The target is a CHRD domain-containing protein from Gammaproteobacteria.

Target sequence: MDILRKVLLISLVFLVQNAEAKYFTDYSSGVTINRIHAHSGGGVTLHITGEVTNLDNCLVTERVHIRADLVGSKNLIAHAMMAFASGKKVGLHASGCEIIPFWGGTHLTPIINNLWVYN

Starting binder sequence: SREEELQEAREILEELRRRFGDNPELRELMDMFEMRLRAADQMIVDFENPPEGVPPLTREQLDNQIGQALSSISFALARHVAAAEAAAHHQ

Computed backbone of the complex, before any changes:
Amino acid sequence: MDILRKVLLISLVFLVQNAEAKYFTDYSSGVTINRIHAHSGGGVTLHITGEVTNLDNCLVTERVHIRADLVGSKNLIAHAMMAFASGKKVGLHASGCEIIPFWGGTHLTPIINNLWVYN
Amino acid sequence: SREEELQEAREILEELRRRFGDNPELRELMDMFEMRLRAADQMIVDFENPPEGVPPLTREQLDNQIGQALSSISFALARHVAAAEAAAHHQ
Repeated sequence: MDILRKVLLISLVFLVQNAEAKYFTDYSSGVTINRIHAHSGGGVTLHITGEVTNLDNCLVTERVHIRADLVGSKNLIAHAMMAFASGKKVGLHASGCEIIPFWGGTHLTPIINNLWVYN
Repeated sequence: SREEELQEAREILEELRRRFGDNPELRELMDMFEMRLRAADQMIVDFENPPEGVPPLTREQLDNQIGQALSSISFALARHVAAAEAAAHHQ
């Protein structure tokens, strides 16, 4: 089996097809964004203050990540920047945890796929 | 099992390093893949011996987190290998 086929097959093995979006913050309350870190690869990390539910049990709870390759990531980033600039709280859904290379290795960080802004 | 799949992934990484070790773009992706494999190994260690104060994962959660850690980088590797092979064939 050629190497390309092997890489494709192992990629399918690791594909998470049934990952649910779960509340990362409680729906009735939100968190404050206290820092935004834009990465050279296009992803954005939001540092947050507030209570979280962390239903995926990620190891990191004080920051969450918006992947560059998420469909709609630019819209999520734009709403996060507006909330940060205006001091408004946000609610978050997460779908799993991922290592963000810029923080050294094994720190599984929540990956968000939904964000809403509270008034 | 995820453990067997991680071992297969490590063997694939070794083959990729042999074939594409001189390609700087692929080397960067291979380094990221290796880091994600090491992180997956640590997830298993923490699953078996949860750190104090950290809620334990279920097996299902562990398996999903390992997949999440490796899926996107693995597809990125596949895309770049395909491009590298196409470029070599064209020349």

Every structure and effect described here is computed, and none is measured.

In deciding which designs to keep, should we expect the Q61E mutant to bind worse than the starting binder, our baseline? Q61, in the binder's third helix, only grazes target N57.

Prediction: No, about the same, and the baseline stays. E61 makes no lasting contact. The binder shifts, losing the salt bridge from its R36 to target E98 and its contacts from A39 to target I99 and Q42 to target T106. These appear dispensable in this pose.

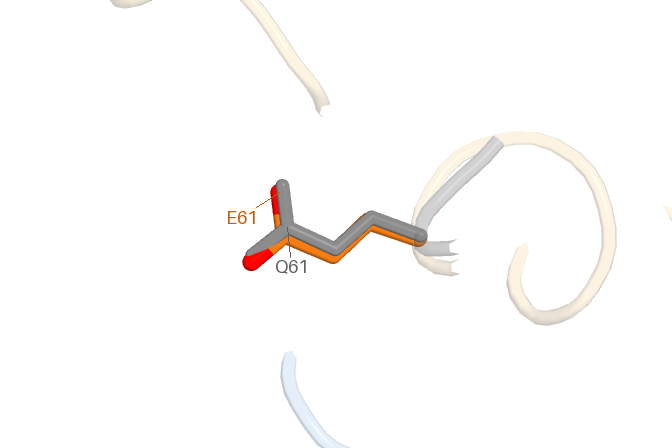
Q61E, with the old binder overlaid on the new pose and no target residue near enough to draw; close-ups show old side chains in gray, new ones in orange and target residues in blue. In every panel, a dashed line is a polar contact in that particular model; the description keeps to bonds found in a majority of the models.

Assume I12E, M43Q and F75L are introduced together. Binder I12 lies against target K6 and I10, M43 meets target L108, and F75 rests on target S11, with a backbone hydrogen bond to it. Is binding predicted to drop?

Prediction: Yes, it drops, and the mutant cannot be placed reliably. Two hydrophobic contact residues become polar and a third shrinks, so lost packing is plausible, but no single substitution can be blamed.

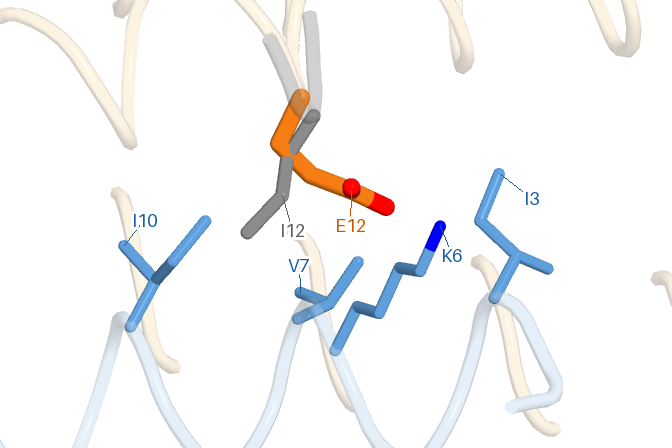
I12E with target I3, K6, V7 and I10.

Briefly: A9E and predicted binding? A9, in the binder's first helix, sits against target F14.

Prediction: It impairs binding, and the pose becomes uncertain. Glutamate is both larger and charged, probably a poor replacement for a methyl group beside an aromatic ring.

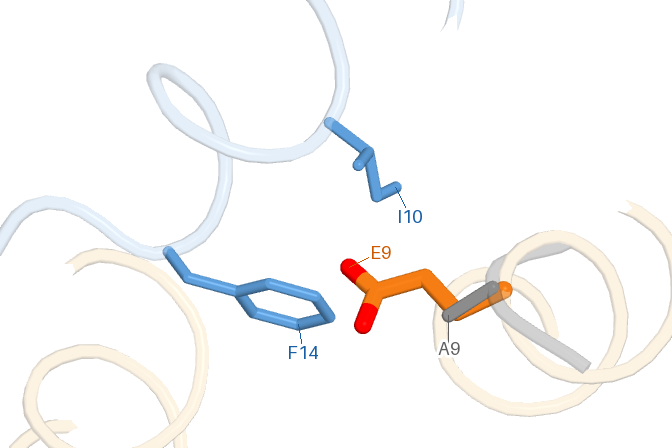
A9E, overlaid on the earlier pose, with target I10 and F14.

Is A78R predicted to be deleterious to binding? A78, in the binder's third helix, nestles against V7 and L8 of the target's N-terminal helix.

Prediction: Yes, it is deleterious, and no dependable pose emerges. A long, charged arginine likely fits badly where two helices meet through nonpolar side chains.

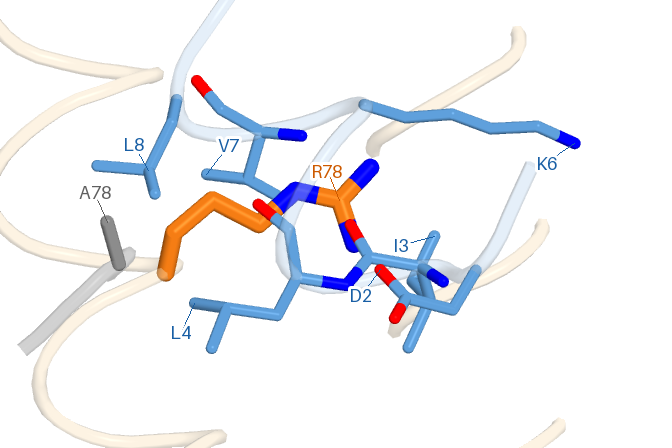
A78R, overlaid on the earlier pose, with target D2, I3, L4, K6, V7 and L8.

Should the L70W mutant be expected to bind worse than the baseline? L70, in the binder's third helix, is another neighbor of target F14.

Prediction: Yes, worse, with no convincing placement on the target. Tryptophan keeps the position hydrophobic, so its bulk or shape is the likelier problem.

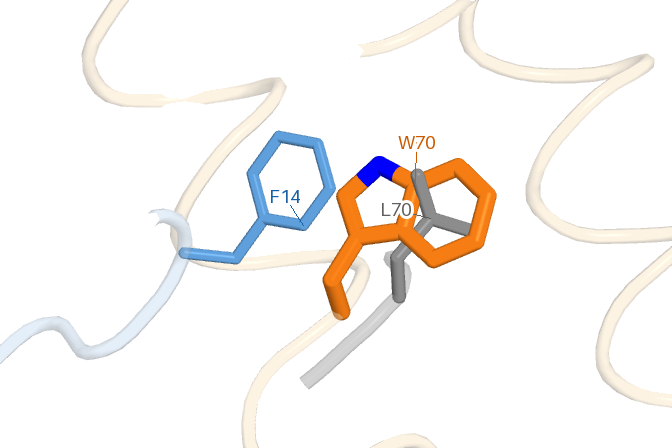
L70W with target F14.

Assume A9L is introduced at the binder alanine that touches target F14. Is binding predicted to drop?

Prediction: Yes, it drops, and the pose is again unresolved. Since nonpolar leucine and charged glutamate both do worse than alanine, the common cause may be lack of room.

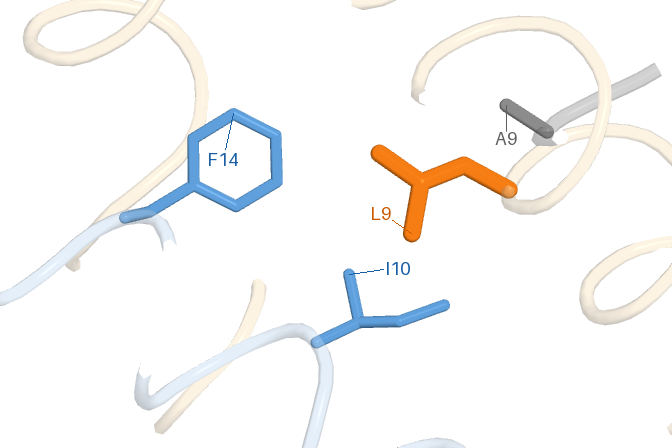
A9L with target I10 and F14.

Briefly: R19Q, A39E and L70F together, and predicted binding? Binder R19 touches target I3, A39 meets target I99 and T106, and L70 adjoins target F14.

Prediction: They impair it, leaving no trustworthy pose. An aromatic residue at 70 echoes L70W, and a glutamate might crowd the target loop beside position 39, but the effects cannot be separated.

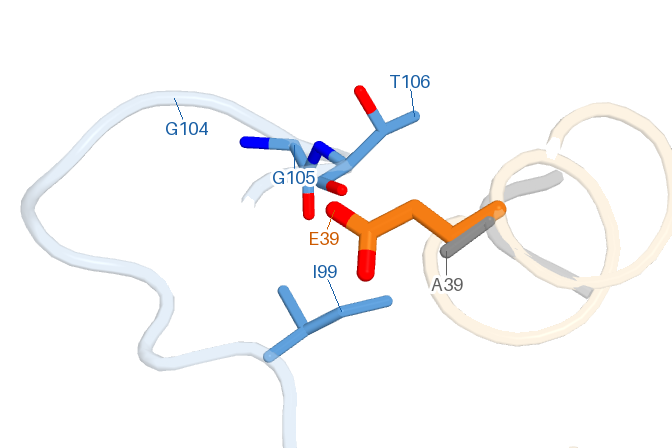
A39E, overlaid on the earlier pose, with target I99, G104, G105 and T106.

Is I12F predicted to be deleterious? I12, in the binder's first helix, contacts target K6 and I10.

Prediction: Yes, deleterious, and the model cannot settle on a complex. A broad, flat ring may fit this stretch of target helix less well than compact, branched isoleucine.

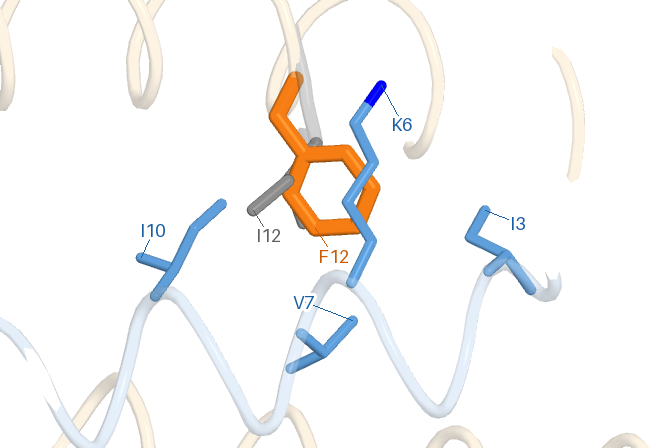
I12F with target I3, K6, V7 and I10.

Should we expect Q68Y to bind worse than the baseline? Q68, in the binder's third helix, only brushes target F14, V16, R67, S95, C97 and E98.

Prediction: No, it should bind better, and it becomes the baseline. In a shifted pose, Y68 lies against target V16, E20 and K22 and hydrogen-bonds to N18 and to the backbones of N18 and E20. A ring with a hydroxyl probably suits this mixed polar and nonpolar surface. Binder R2 gains contact with target F14, while R36 trades its salt bridge to target E98 for contacts with L55 and N57.

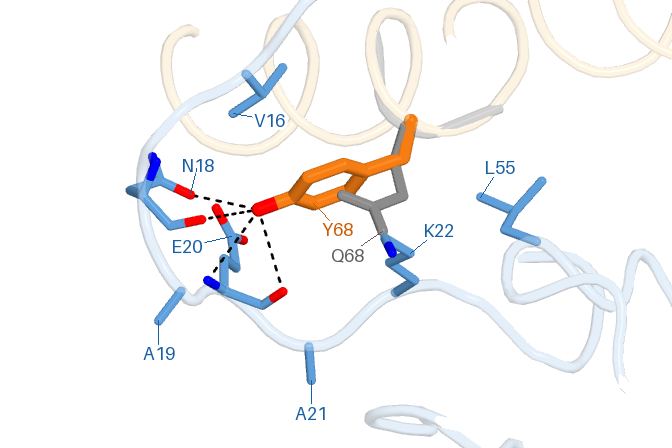
Q68Y, with the old binder overlaid on the new pose, beside target V16, N18, A19, E20, A21, K22 and L55.

Assume I12L, N64F and S74M are introduced. Binder I12 touches target K6 and I10, N64 touches target V16 and hydrogen-bonds to E20, and S74 contacts and hydrogen-bonds to target S11. Is binding predicted to drop?

Prediction: Yes, sharply, and no reliable pose remains. Two hydrogen-bonding side chains are removed and position 12 is reshaped. Any of these could contribute.

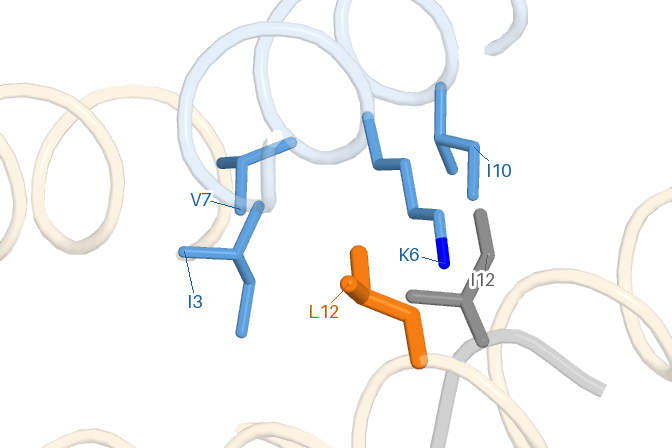
I12L with target I3, K6, V7 and I10.

Briefly: F20L and predicted binding? F20, in the binder's first helix, has only glancing contact with target I3.

Prediction: It impairs binding severely, and the pose is uncertain. So faint a contact does not explain the loss. The ring may instead help hold the binder's own helices together.

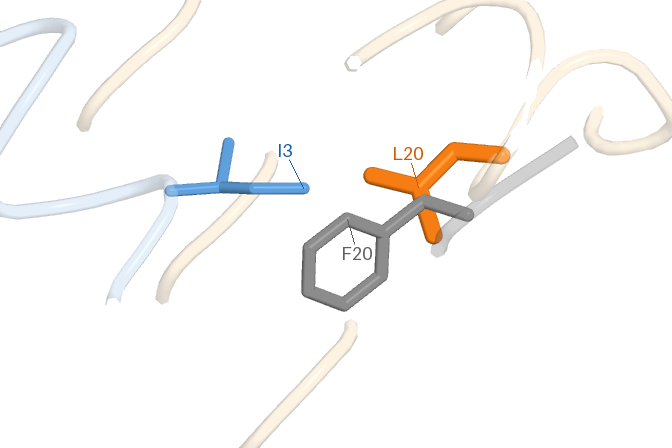
F20L with target I3.

Is M32E predicted to be deleterious? M32, in the binder's second helix, has no persistent contact with the target.

Prediction: No, it is advantageous, and it joins Q68Y in the baseline. E32 has no persistent contact in this model either, but the pose moves. Binder M35 now meets target G104, and R36 leaves target L55 and N57 to touch I99 and regain its salt bridge to E98. Binder R2 loses target F14. The benefit seems indirect, and the contacts do not reveal its cause.

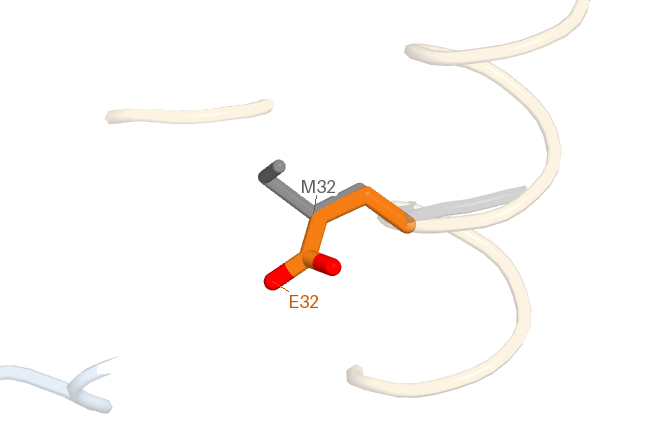
M32E, with the old binder overlaid on the new pose and no target residue near enough to draw.

Should a mutant with L16F, F20L and R36N be expected to bind worse than the baseline? Binder L16 lies against target I3 and V7, F20 skims I3, and R36 pairs with target E98 and touches I99.

Prediction: Yes, far worse, with no credible placement. F20L was very damaging alone on the previous baseline and may suffice here, so this says little about the other two substitutions.

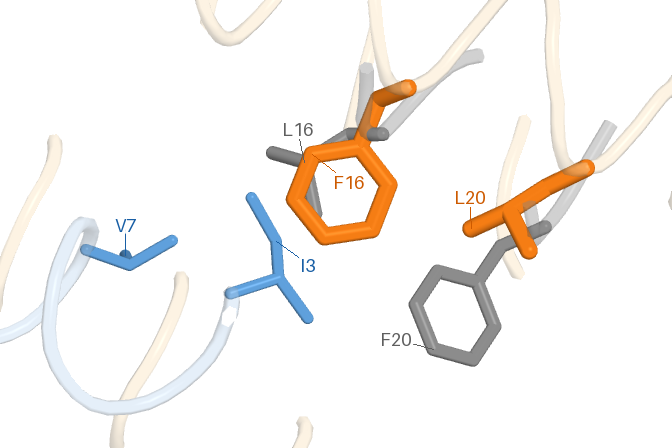
L16F and F20L, overlaid on the earlier pose, with target I3 and V7.

Assume R36N, S71T and S74L are introduced. Binder R36 forms a salt bridge with target E98 and touches I99, S71 rests on target F14, and S74 contacts and hydrogen-bonds to target S11. Is binding predicted to drop?

Prediction: No, it rises, and all three enter the baseline. N36 keeps target I99 without the salt bridge. T71 hydrogen-bonds to the backbone of target F14 and touches L15, while L74 spans target I10, S11 and F14. Binder S72 now engages target R67 and E98, and R2 regains F14, although binder A9 and A78 lose target F14 and V7, respectively, and F75 loses its backbone hydrogen bond. Fuller nonpolar coverage of the target helix may explain the gain, but credit belongs to the group.

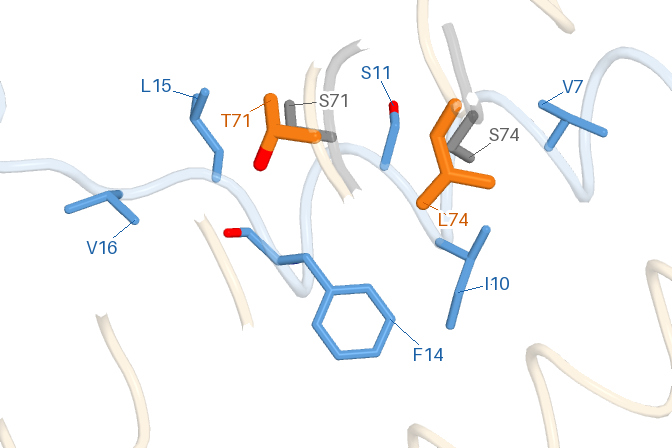
S74L and S71T with target V7, I10, S11, F14, L15 and V16.

Briefly: S72P and predicted binding? S72, in the binder's third helix, hydrogen-bonds to target R67 and E98 and lies against E98.

Prediction: No real effect, so the baseline stays. P72 still touches target E98 but makes neither hydrogen bond, and binder L74 loses target F14. Those bonds seem to add little, and the model tolerates proline here despite its tendency to disrupt helices.

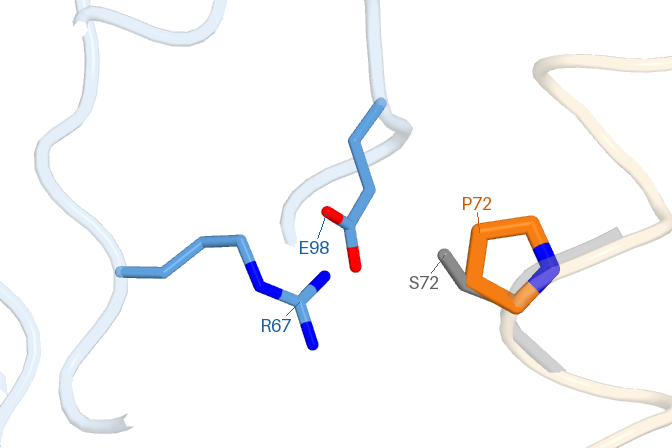
S72P with target R67 and E98.

Is the combination of Q7E, M35N and S72P predicted to be deleterious? Binder Q7 has no regular target partner, M35 touches target G104, and S72 hydrogen-bonds to target R67 and E98.

Prediction: No, it is neutral, and it is not carried forward. E7 remains without a partner, N35 hydrogen-bonds to the backbone of target G105, and P72 again touches E98. The exposed backbone of this glycine-rich loop may let a polar contact stand in for a nonpolar one.

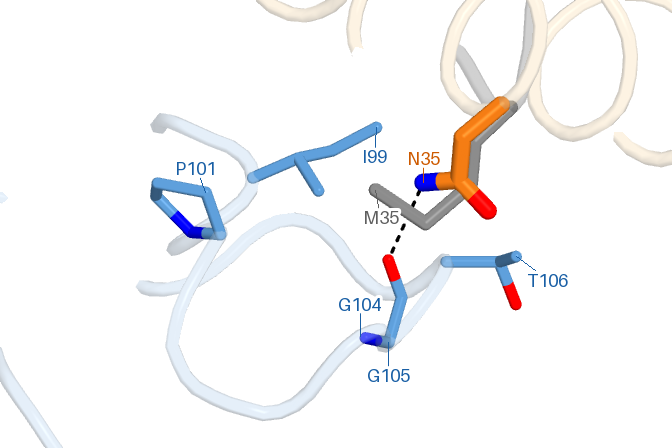
M35N with target I99, P101, G104, G105 and T106.

Should we expect A40G to bind worse than the baseline? A40, in the binder's second helix, makes no sustained contact with the target.

Prediction: Yes, worse. G40 makes none either, so the contacts offer no explanation. Glycine favors helices less than alanine does and may loosen this one.

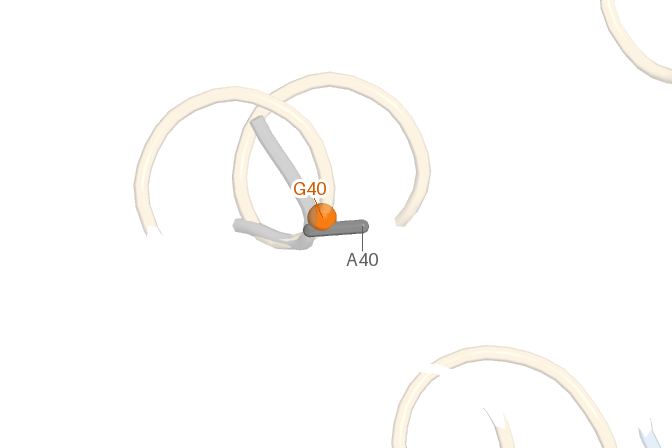
A40G, with no target residue near enough to draw.

Assume R2Q, M35Q and Y68R are introduced. Binder R2 hydrogen-bonds to the backbone of target V13 and touches F14, and M35 meets target G104. In the current baseline, Y68 lies among target V16, D56, G96, C97 and L108, hydrogen-bonding to D56. Is binding predicted to drop?

Prediction: Yes, steeply, and the binder cannot be positioned with confidence. Losing the tyrosine is a reasonable suspect, given its earlier benefit, but this mutant does not isolate it.

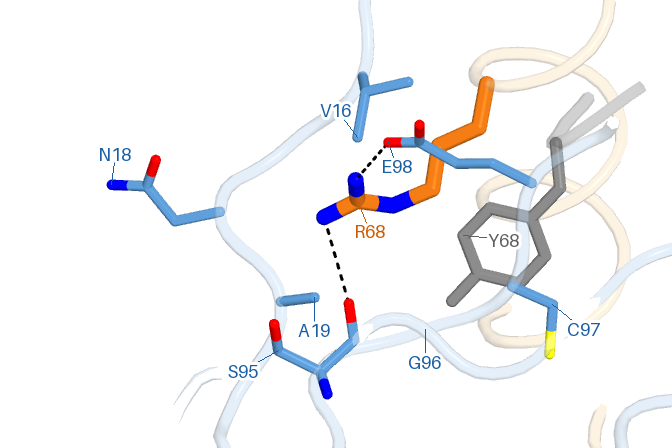
Y68R with target V16, N18, A19, S95, G96, C97 and E98.

Briefly: R2Y, Y68I and S72K, and predicted binding? Binder R2 engages target V13 and F14, Y68 reaches target V16, D56, G96, C97 and L108, and S72 hydrogen-bonds to target R67 and E98.

Prediction: They impair it greatly. Y2 keeps the backbone hydrogen bond and touches both V13 and F14. I68 retains target V16, C97 and L108 but loses G96 and D56, including the hydrogen bond. K72 forms a salt bridge with target E98 yet sits near positively charged R67. The smaller side chain at 68 and charge repulsion at 72 are both plausible causes.

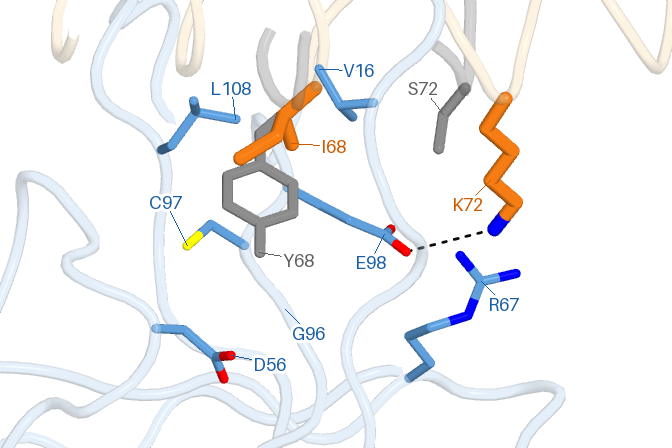
Y68I and S72K with target V16, D56, R67, G96, C97, E98 and L108.

The best design overall carries M32E, R36N, Q68Y, S71T and S74L. It is predicted to bind far better than the starting binder, with a confidently modelled interface.

Final binder sequence: SREEELQEAREILEELRRRFGDNPELRELMDEFEMNLRAADQMIVDFENPPEGVPPLTREQLDNQIGYALTSILFALARHVAAAEAAAHHQ

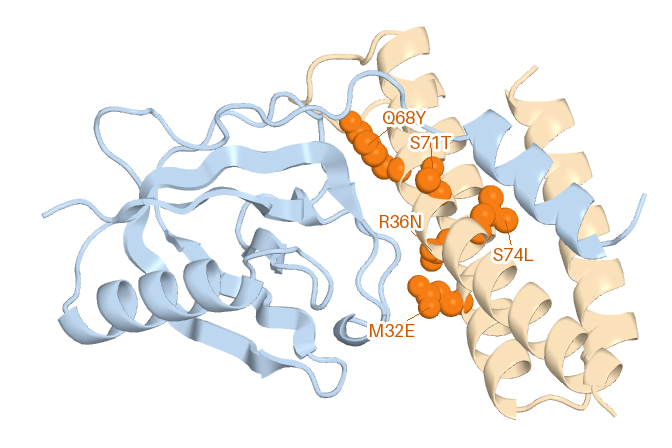
The whole final complex, with the target in pale blue, the binder in pale orange and side chains that differ from the start as orange spheres.

The predictions favor a binder that covers the target's hydrophobic N-terminal helix, from I3 to L15, with closely fitted, mostly nonpolar side chains. Binder I12, L16 and F20 line target I3, K6, V7 and I10, with a salt bridge from binder E15 to K6. Binder L6, I66, L70 and L74 surround target F14, and A78, V81 and A82 meet target L8 and L4. T71 and L74, favored as a group with N36, add a backbone hydrogen bond and nonpolar contact.

They also favor tyrosine at binder position 68, whose ring and hydroxyl address the patch around target V16, D56, C97 and L108. The second helix accepts polar residues near the target's I99 to T106 loop: E32, which touches target P101 in the final model, N36 and, in one combination, N35. A salt bridge to target E98 appears optional, as do the hydrogen bonds from binder S72.

The predictions argue against enlarging binder A9, placing arginine at 78, or introducing phenylalanine at 12 or tryptophan at 70. They favor retaining F20 and A40, although these touch the target little or not at all. Replacing Y68 and placing lysine near target R67 also call for caution, though both were tested only alongside other substitutions.